Sequence variants of a minibinder against the glucose-specific EIIA component

The target was the bacterial PTS system glucose-specific EIIA component.

Target sequence: MKIPVFSPFSGMVIPIEEVPDPVFSAKMLGDGLAVKPEMGVAVAPVKGRITVLHSAGHAFAVQSDEAPLAVLVHIGLDTVKMKGEGFQIQAKVGDEVEPGQPIVRFDLQAIARAGHSVISPVILPDLPNDVHIEKSSSIRIALGSDVLMTAIFPE

Starting minibinder sequence: NPADAGLPPEERERRRRKRSIRRSFRRVRRRLEARSRIQRALGGGPSEEYRRKMAPLLALYIMYADQYNKLN

Modelled complex:
């Protein structure tokens, strides 16, 4: 079974190991990729339900309808310190979403002015070791339409 | 912890808190992976009960990541 994870952002693809934050780069939350966004919107990466949405808007998770696969999206690094400044929540926990549906809009310049990186991790935190993650080799990726990663469940 | 010997008290406390959070990450990760494995073995796609049980674990991940970064 193969489940595509569409990109929640448009921008430059960054290997998770190159994220300048050891929580993400050491895979403490699991494997994934990051995107350096060029547009100030984070969209749903899978068909499913929003199960977590931080009240400040800098992080959320979507649970797939099709597989036991969650996607955790963190907008920028250390952005919890902004306390919601520059973030506009577009959805609610419990909402059923389609890939490309906006969840949070954010101000890229506000993040940078506050002294934070805009590099945004996309993590698959609940996958056992026997699930393979096929990662995009693209340098750039388009939100909602391009596949960032594919989870490959064994038979 | 012997690796903290000679450090100022505030730095020893910061390192102790980081180690505690790392242990919490590992515990939460094991629970997430186990529930994912069980749901996959059951088949039929994610149930309402599965989603309800996963949500607080994922919320803990975000919280622990944010807390860990405040200690840097």
């Amino acid at each position: 079974m193969k489940i595509p994870v569409f990109s929640p952002f448009s921008g430059m693809v960054i290997p998770i190991e190159e994220v300048p934050d050891p929580v993400f780069s050491a895979k403490m939350l699991g494997d994934g990729l990051a995107v350096k966004p060029e547009m100030g919107v984070a969209v749903a990466p899978v068909k499913g339900r929003i199960t977590v949405l931080h009240s400040a808007g800098h992080a959320f998770a979507v649970q797939s309808d099709e597989a036991p696969l969650a996607v955790l999206v963190h907008i920028g690094l250390d952005t919890v310190k902004m306390k919601g400044e520059g973030f506009q929540i577009q959805a609610k926990v419990g909402d059923e979403v389609e890939p490309g549906q906006p969840i949070v809009r954010f101000d890229l310049q506000a993040i940078a002015r506050a002294g934070h990186s805009v590099i945004s991790p996309v993590i698959l935190p609940d996958l056992p070791n026997d699930v393979h993650i096929e990662k995009s080799s693209s340098i750039r990726i388009a939100l909602g339409s391009d596949v960032l990663m594919t989870a490959i469940f064994p038979e | 912890n012997p690796a903290d010997a000679g450090l100022p008290p505030e730095e020893r406390e910061r390192r102790r808190r980081k180690r505690s959070i790392r242990r919490s990450f590992r515990r939460v990760r094991r629970r997430l992976e186990a529930r994912s494995r069980i749901q996959r073995a059951l088949g039929g796609g994610p149930s309402e009960e599965y989603r309800r049980k996963m949500a607080p674990l994922l919320a803990l991940y975000i919280m622990y990541a944010d807390q860990y970064n405040k200690l840097n």

All structures, and all verdicts on whether a mutation strengthened, weakened or maintained binding, came from computation rather than measurement.

1. The binder mutation D66Y was predicted to impair binding severely. In the binder's second helix, D66 had hydrogen-bonded to target H58 and H74 and rested against V80, whereas the tyrosine variant could not be placed reliably. A bulky ring probably made a poor substitute for a small carboxylate beside the histidines. The starting design remained the baseline, the best design so far.

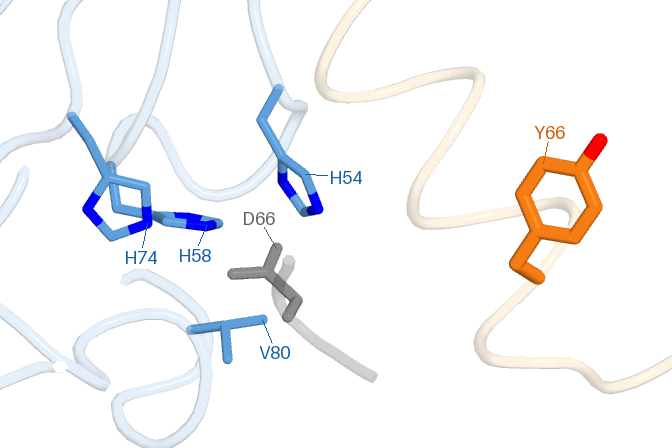
D66Y, overlaid on the earlier pose near target H58, H74 and V80, with the old side chain gray, the new one orange and target residues blue. These views use one predicted model apiece and draw its polar contacts as dashes; the text follows the consensus of the predictions, so the two can differ.

2. With E48L + Y50V, predicted affinity was far lower. Binder E48 had formed a salt bridge with target R49, while binder Y50 had touched target P68 and hydrogen-bonded to D126. Neither replacement could offer those polar interactions, but no trustworthy pose emerged, and the blame could not be divided.

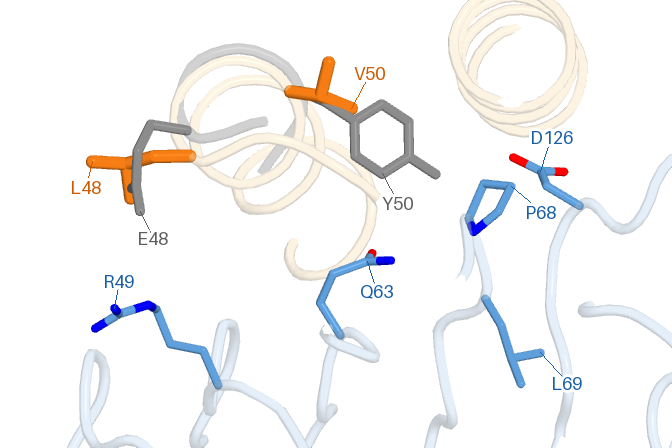
E48L + Y50V with target R49, P68 and D126.

3. L32P underperformed badly in silico. The leucine, in the binder's first helix, had leaned on target P125 and D126, and the variant had no dependable binding arrangement. Proline lacks a backbone amide hydrogen, so it may have disturbed the helix itself.

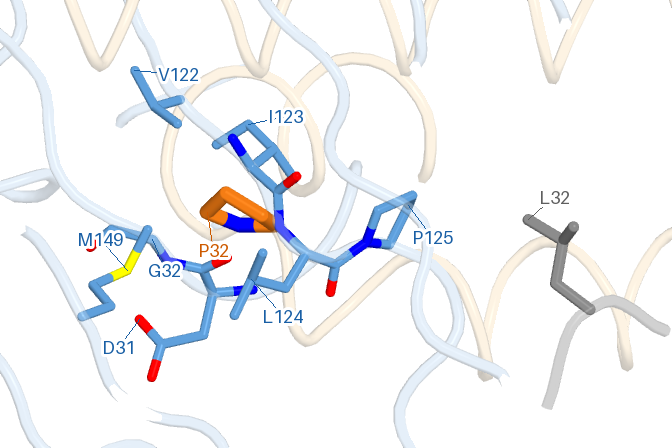
L32P, overlaid on the earlier pose near target I123, L124 and P125.

4. The pair E33F + R40P was computed to be strongly unfavorable. Binder R40 had made a salt bridge with target D130 and touched F153 and P154, while proline held no lasting contact. Binder position 33 shifted from target P128 to D126, and binder F25 and L32 lost contacts, although polar links appeared elsewhere. Helix distortion was plausible, but neither mutation was tested alone.

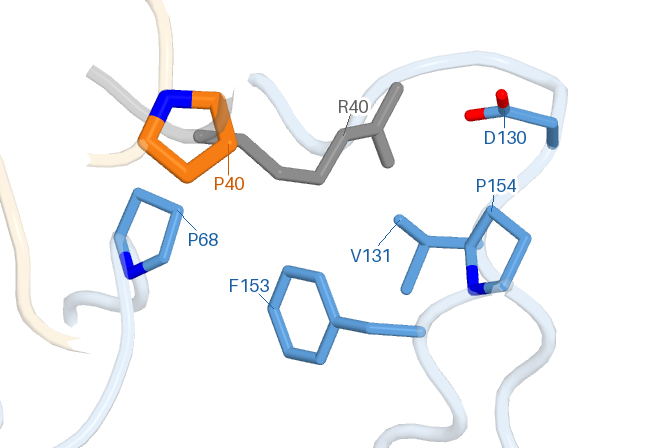
R40P with target D130, F153 and P154.

5. L58H was far inferior by the score. The binder's leucine had sat against target A61, A70 and P125, a nonpolar patch with little to satisfy a histidine's polar ring. That mismatch may explain why no convincing complex was obtained.

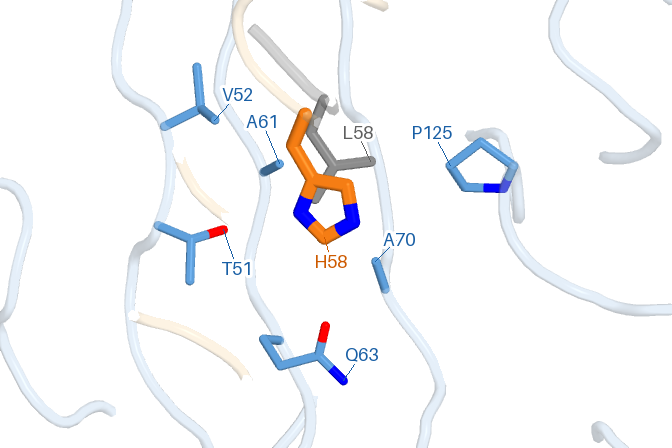
L58H, overlaid on the earlier pose near target A61, A70 and P125.

6. R51Y + D66I gave much lower predicted affinity. Binder position 51 traded its salt bridge with target D65 for contact with R49 and Q63 and a hydrogen bond to the S64 backbone. Binder I66 still touched target V80 but could not bond to H58 or H74. Either polar loss could have mattered.

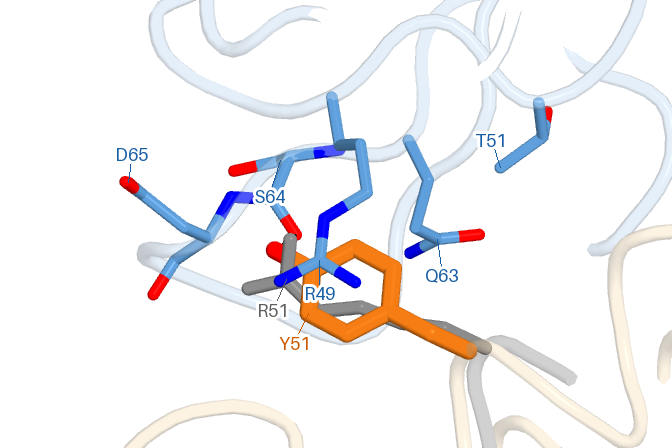
R51Y with target R49, Q63, S64 and D65.

7. Together, L32K + R37V were predicted to impair binding greatly. Binder L32 had met target P125 and D126, and binder R37 had met target P128, but neither replacement kept a consistent contact. Binder S36 also lost its hydrogen bond to the target D126 backbone, suggesting that the first helix had loosened from this loop.

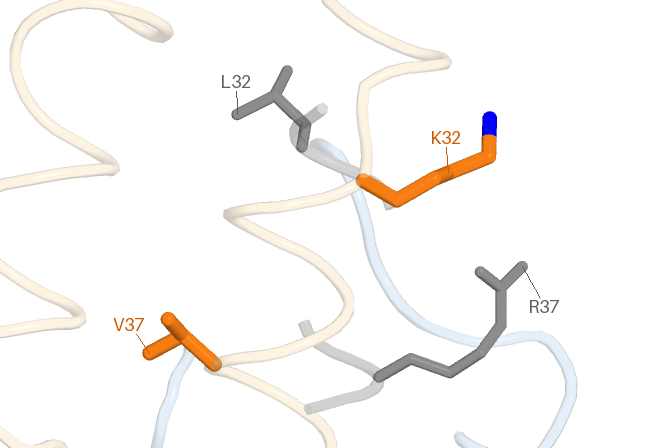
L32K + R37V, with the old binder overlaid on the new pose and no target residue near enough to draw.

8. I62K was computed to be highly unfavorable. The binder's isoleucine had nestled against V52, A59 and L72 on the target's strands, and the variant yielded no reliable pose. Burying a charge on that hydrophobic surface was probably too costly.

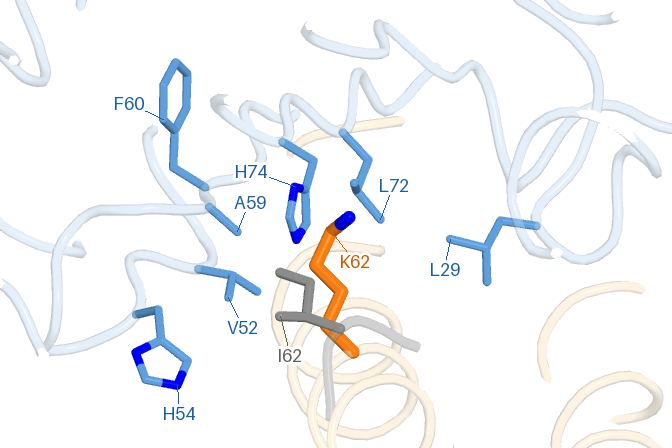
I62K, overlaid on the earlier pose near target V52, A59 and L72.

9. R22K + E33Q outperformed the starting design in silico and became the baseline. Binder K22 touched target M28 as arginine had. Binder Q33 kept target P128 and added contact with L127, including a backbone hydrogen bond, perhaps because an amide can donate where a carboxylate cannot. Elsewhere, binder R51 gained bonds to the target Q63 and S64 backbones, while binder A55 and L58 lost some packing. Neither mutation could be credited alone.

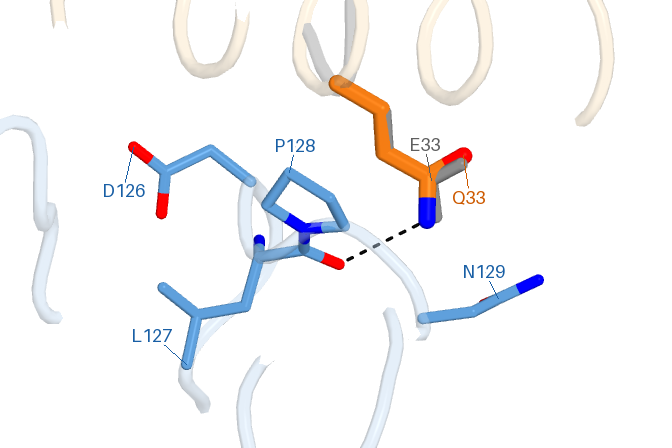
E33Q with target D126, L127 and P128.

10. I62L + D66L was far inferior to the new baseline by the score. Binder L62 retained target A59 but lost V52 and L72. Binder L66 touched target H58 and V80, without the histidine hydrogen bonds. Both the altered shape at 62 and the lost polarity at 66 were plausible causes.

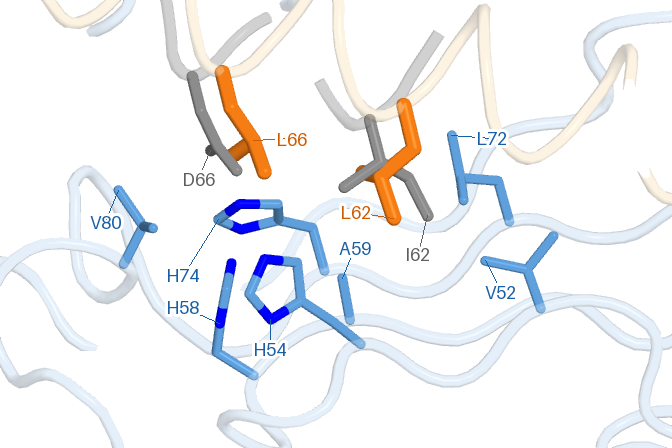
I62L + D66L with target V52, H58, A59, L72, H74 and V80.

11. For Y50L, predicted affinity was much lower. The binder's tyrosine had lain against target P68 and hydrogen-bonded to D126, whereas leucine found no steady partner. Binder R51 also lost its newly gained backbone bonds. The aromatic ring's reach, and possibly its hydroxyl, seemed important here.

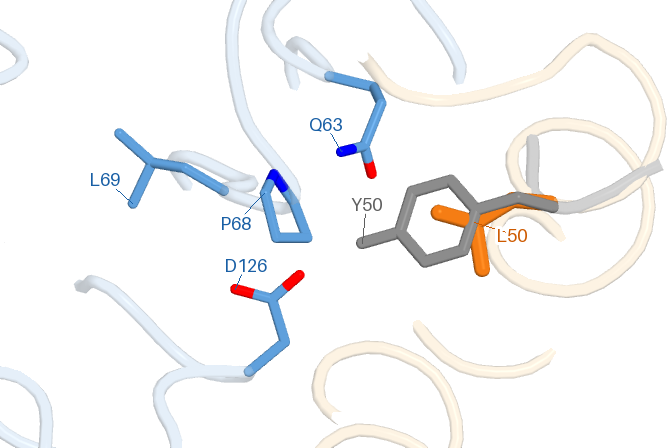
Y50L with target Q63, P68 and D126.

12. N69M was predicted to improve binding and was carried into the baseline. The binder's asparagine had hydrogen-bonded to target D21. Methionine gave up that bond but settled among target D21, V23, F24, H74, L77 and D78. A long, flexible, nonpolar side chain apparently filled a partly hydrophobic pocket that asparagine had left unused.

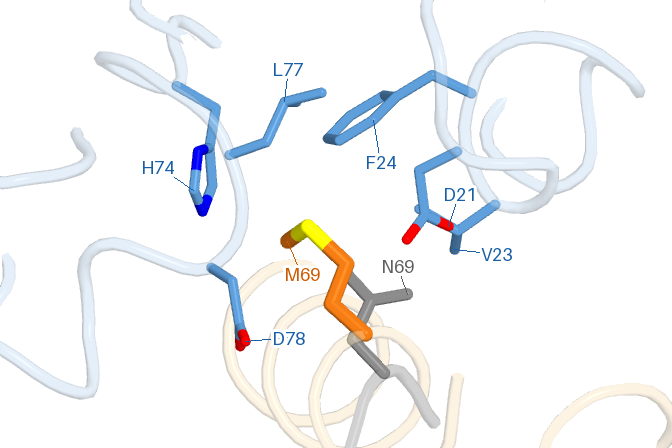
N69M with target D21, V23, F24, H74, L77 and D78.

13. Y61L was superior by the score and joined the baseline. The binder's leucine touched the same target residues as tyrosine: L29, L72 and P125. Meanwhile, binder R29 gained contact with target L29 and G30 and a hydrogen bond to the L29 backbone. The smaller side chain may have let the neighboring helix seat more closely.

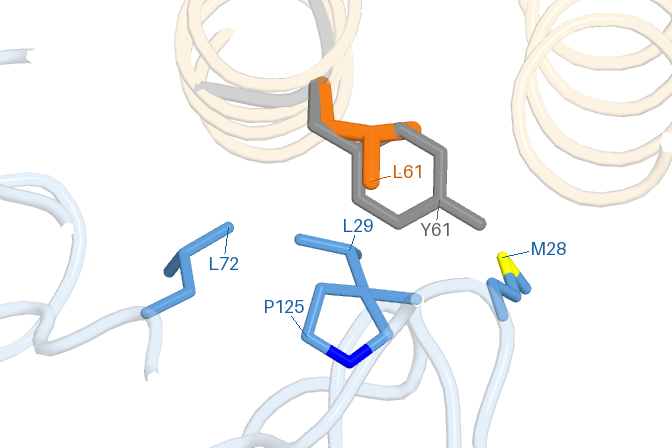
Y61L with target L29, L72 and P125.

14. M54Y underperformed the baseline in silico. The binder's tyrosine kept methionine's contact with target D126, added a hydrogen bond to it and reached Q63. However, binder Q33 and S36 lost packing against target P128, as S36 also did against D126. The larger ring may have gained its contacts at the first helix's expense.

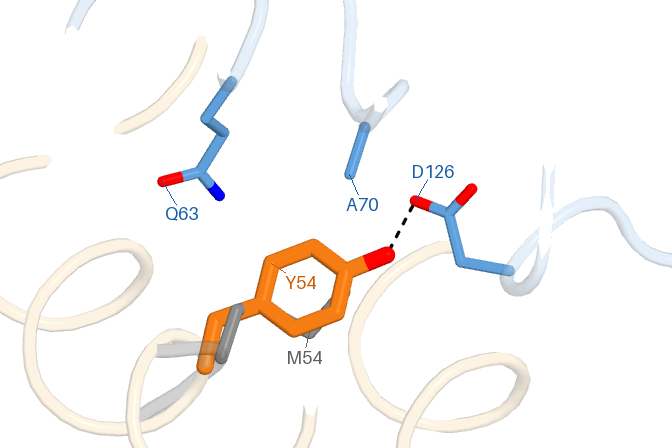
M54Y with target Q63, A70 and D126.

15. L32F was computed to be unfavorable. Either side chain touched target D126, but binder R29 lost its hydrogen bond to the target P125 backbone, and binder S36 and R40 lost packing against target D126 and P154, respectively. Extra bulk probably nudged the first helix out of position.

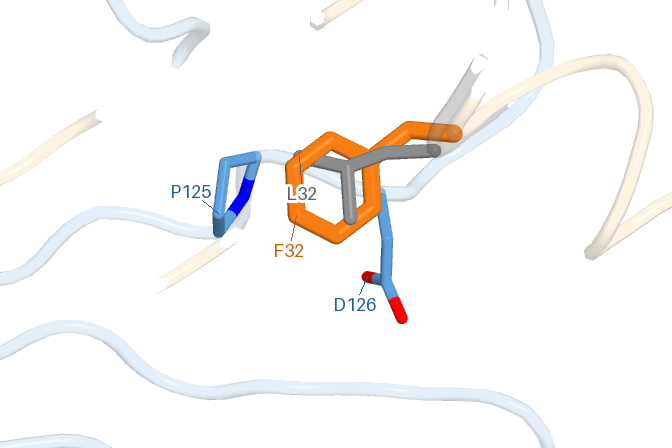
L32F with target P125 and D126.

16. K22R + Q33R left predicted affinity about the same and was not kept. Binder R22 still met target M28, and binder R33 still lay along target D126, L127 and P128, though without the L127 backbone hydrogen bond. That bond therefore appeared dispensable, at least in this combination.

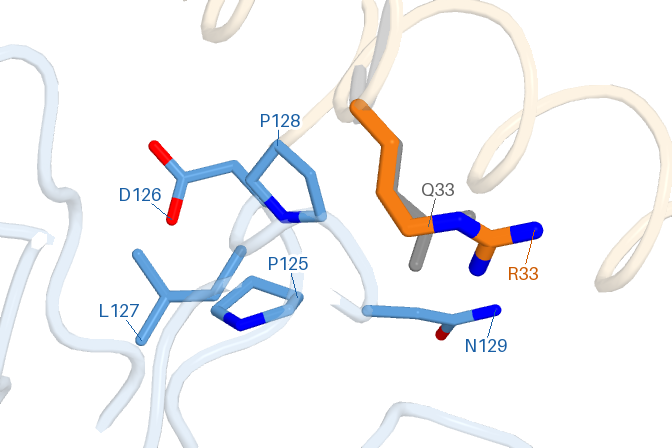
Q33R with target D126, L127 and P128.

17. R51L was roughly level by the score, so the baseline stood. The binder's arginine had bonded to target Q63 and S64 and formed a salt bridge with D65, but had sat near the like-charged target R49. Leucine instead rested against target R49, T51 and Q63. New packing and relief of repulsion may have offset the lost polar interactions.

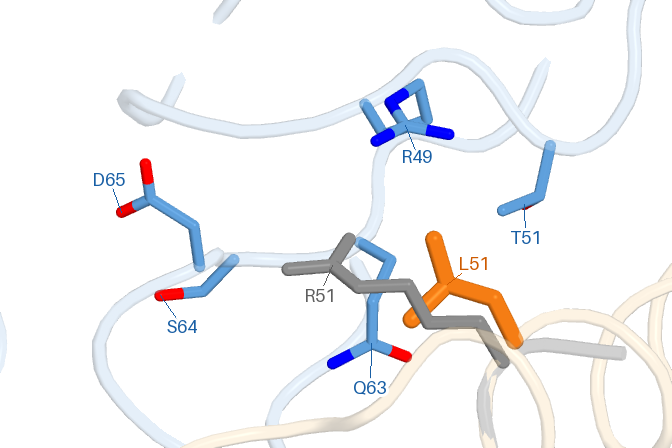
R51L with target R49, T51, Q63 and D65.

18. K22T performed much like the baseline in silico and was not adopted. The binder's threonine touched target M28 just as lysine had, suggesting that this contact needed neither length nor positive charge.

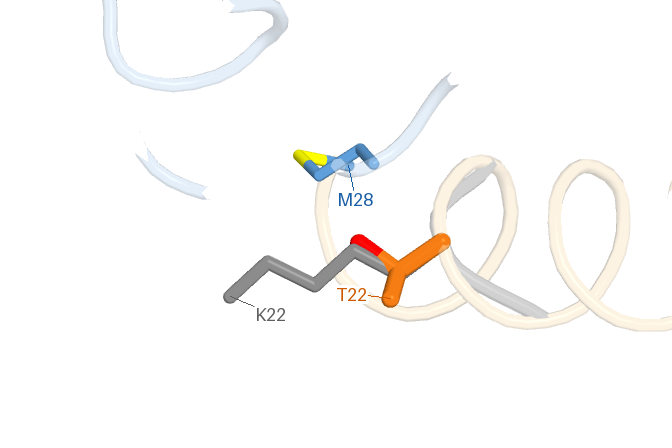
K22T with target M28.

19. K70G was computed to be essentially neutral, and lysine was retained. Binder K70 had lain against target K81, while glycine only grazed D78 and K81. Other contacts shifted around target T51 and Q63, and the lysine appeared to contribute little overall.

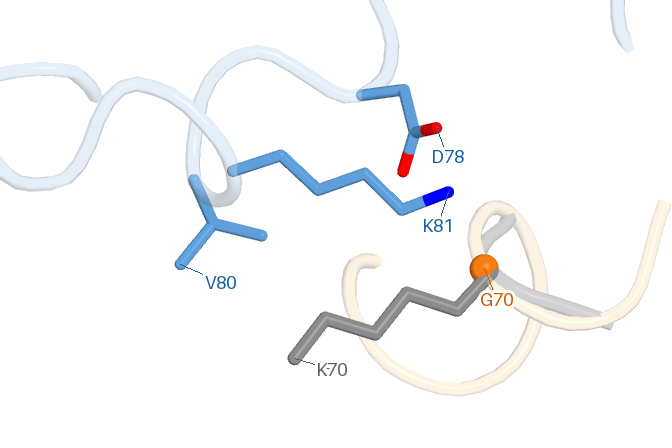
K70G with target D78, V80 and K81.

The best design overall carried R22K + E33Q + Y61L + N69M. Its predicted affinity was far higher than that of the start, and its interface was modelled with confidence.

Final sequence: NPADAGLPPEERERRRRKRSIKRSFRRVRRRLQARSRIQRALGGGPSEEYRRKMAPLLALLIMYADQYMKLN

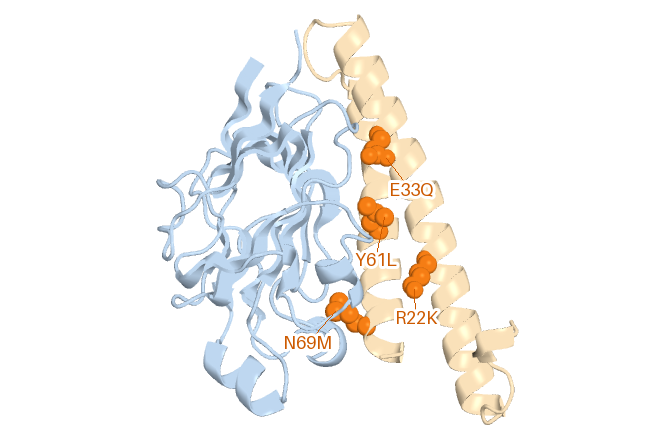
The whole final complex, with the target pale blue, the binder pale orange and side chains that differ from the start as orange spheres.

Against this target, the predictions favored a second helix with well-fitted nonpolar side chains. Binder L58, L61 and I62 covered the surface around target V52, A61, A70 and L72, and binder M69 reached the pocket by target V23, F24 and L77. They also favored keeping binder D66 beside target H58 and H74, and the aromatic binder Y50 against target P68, since every variant replacing either fared far worse.

On the first helix, the preferred design presented binder L32, Q33 and S36 to the target loop from D126 to P128, and binder R40 to target D130, although positions 33 and 40 were changed only in pairs and 36 never was. Binder positions 22, 51 and 70 each tolerated a quite different side chain. The predictions argued against proline within this helix, polar or charged residues at 58 and 62, and aromatic bulk at 32, 54 and 61, where a larger side chain seemed to cost contacts elsewhere in the interface.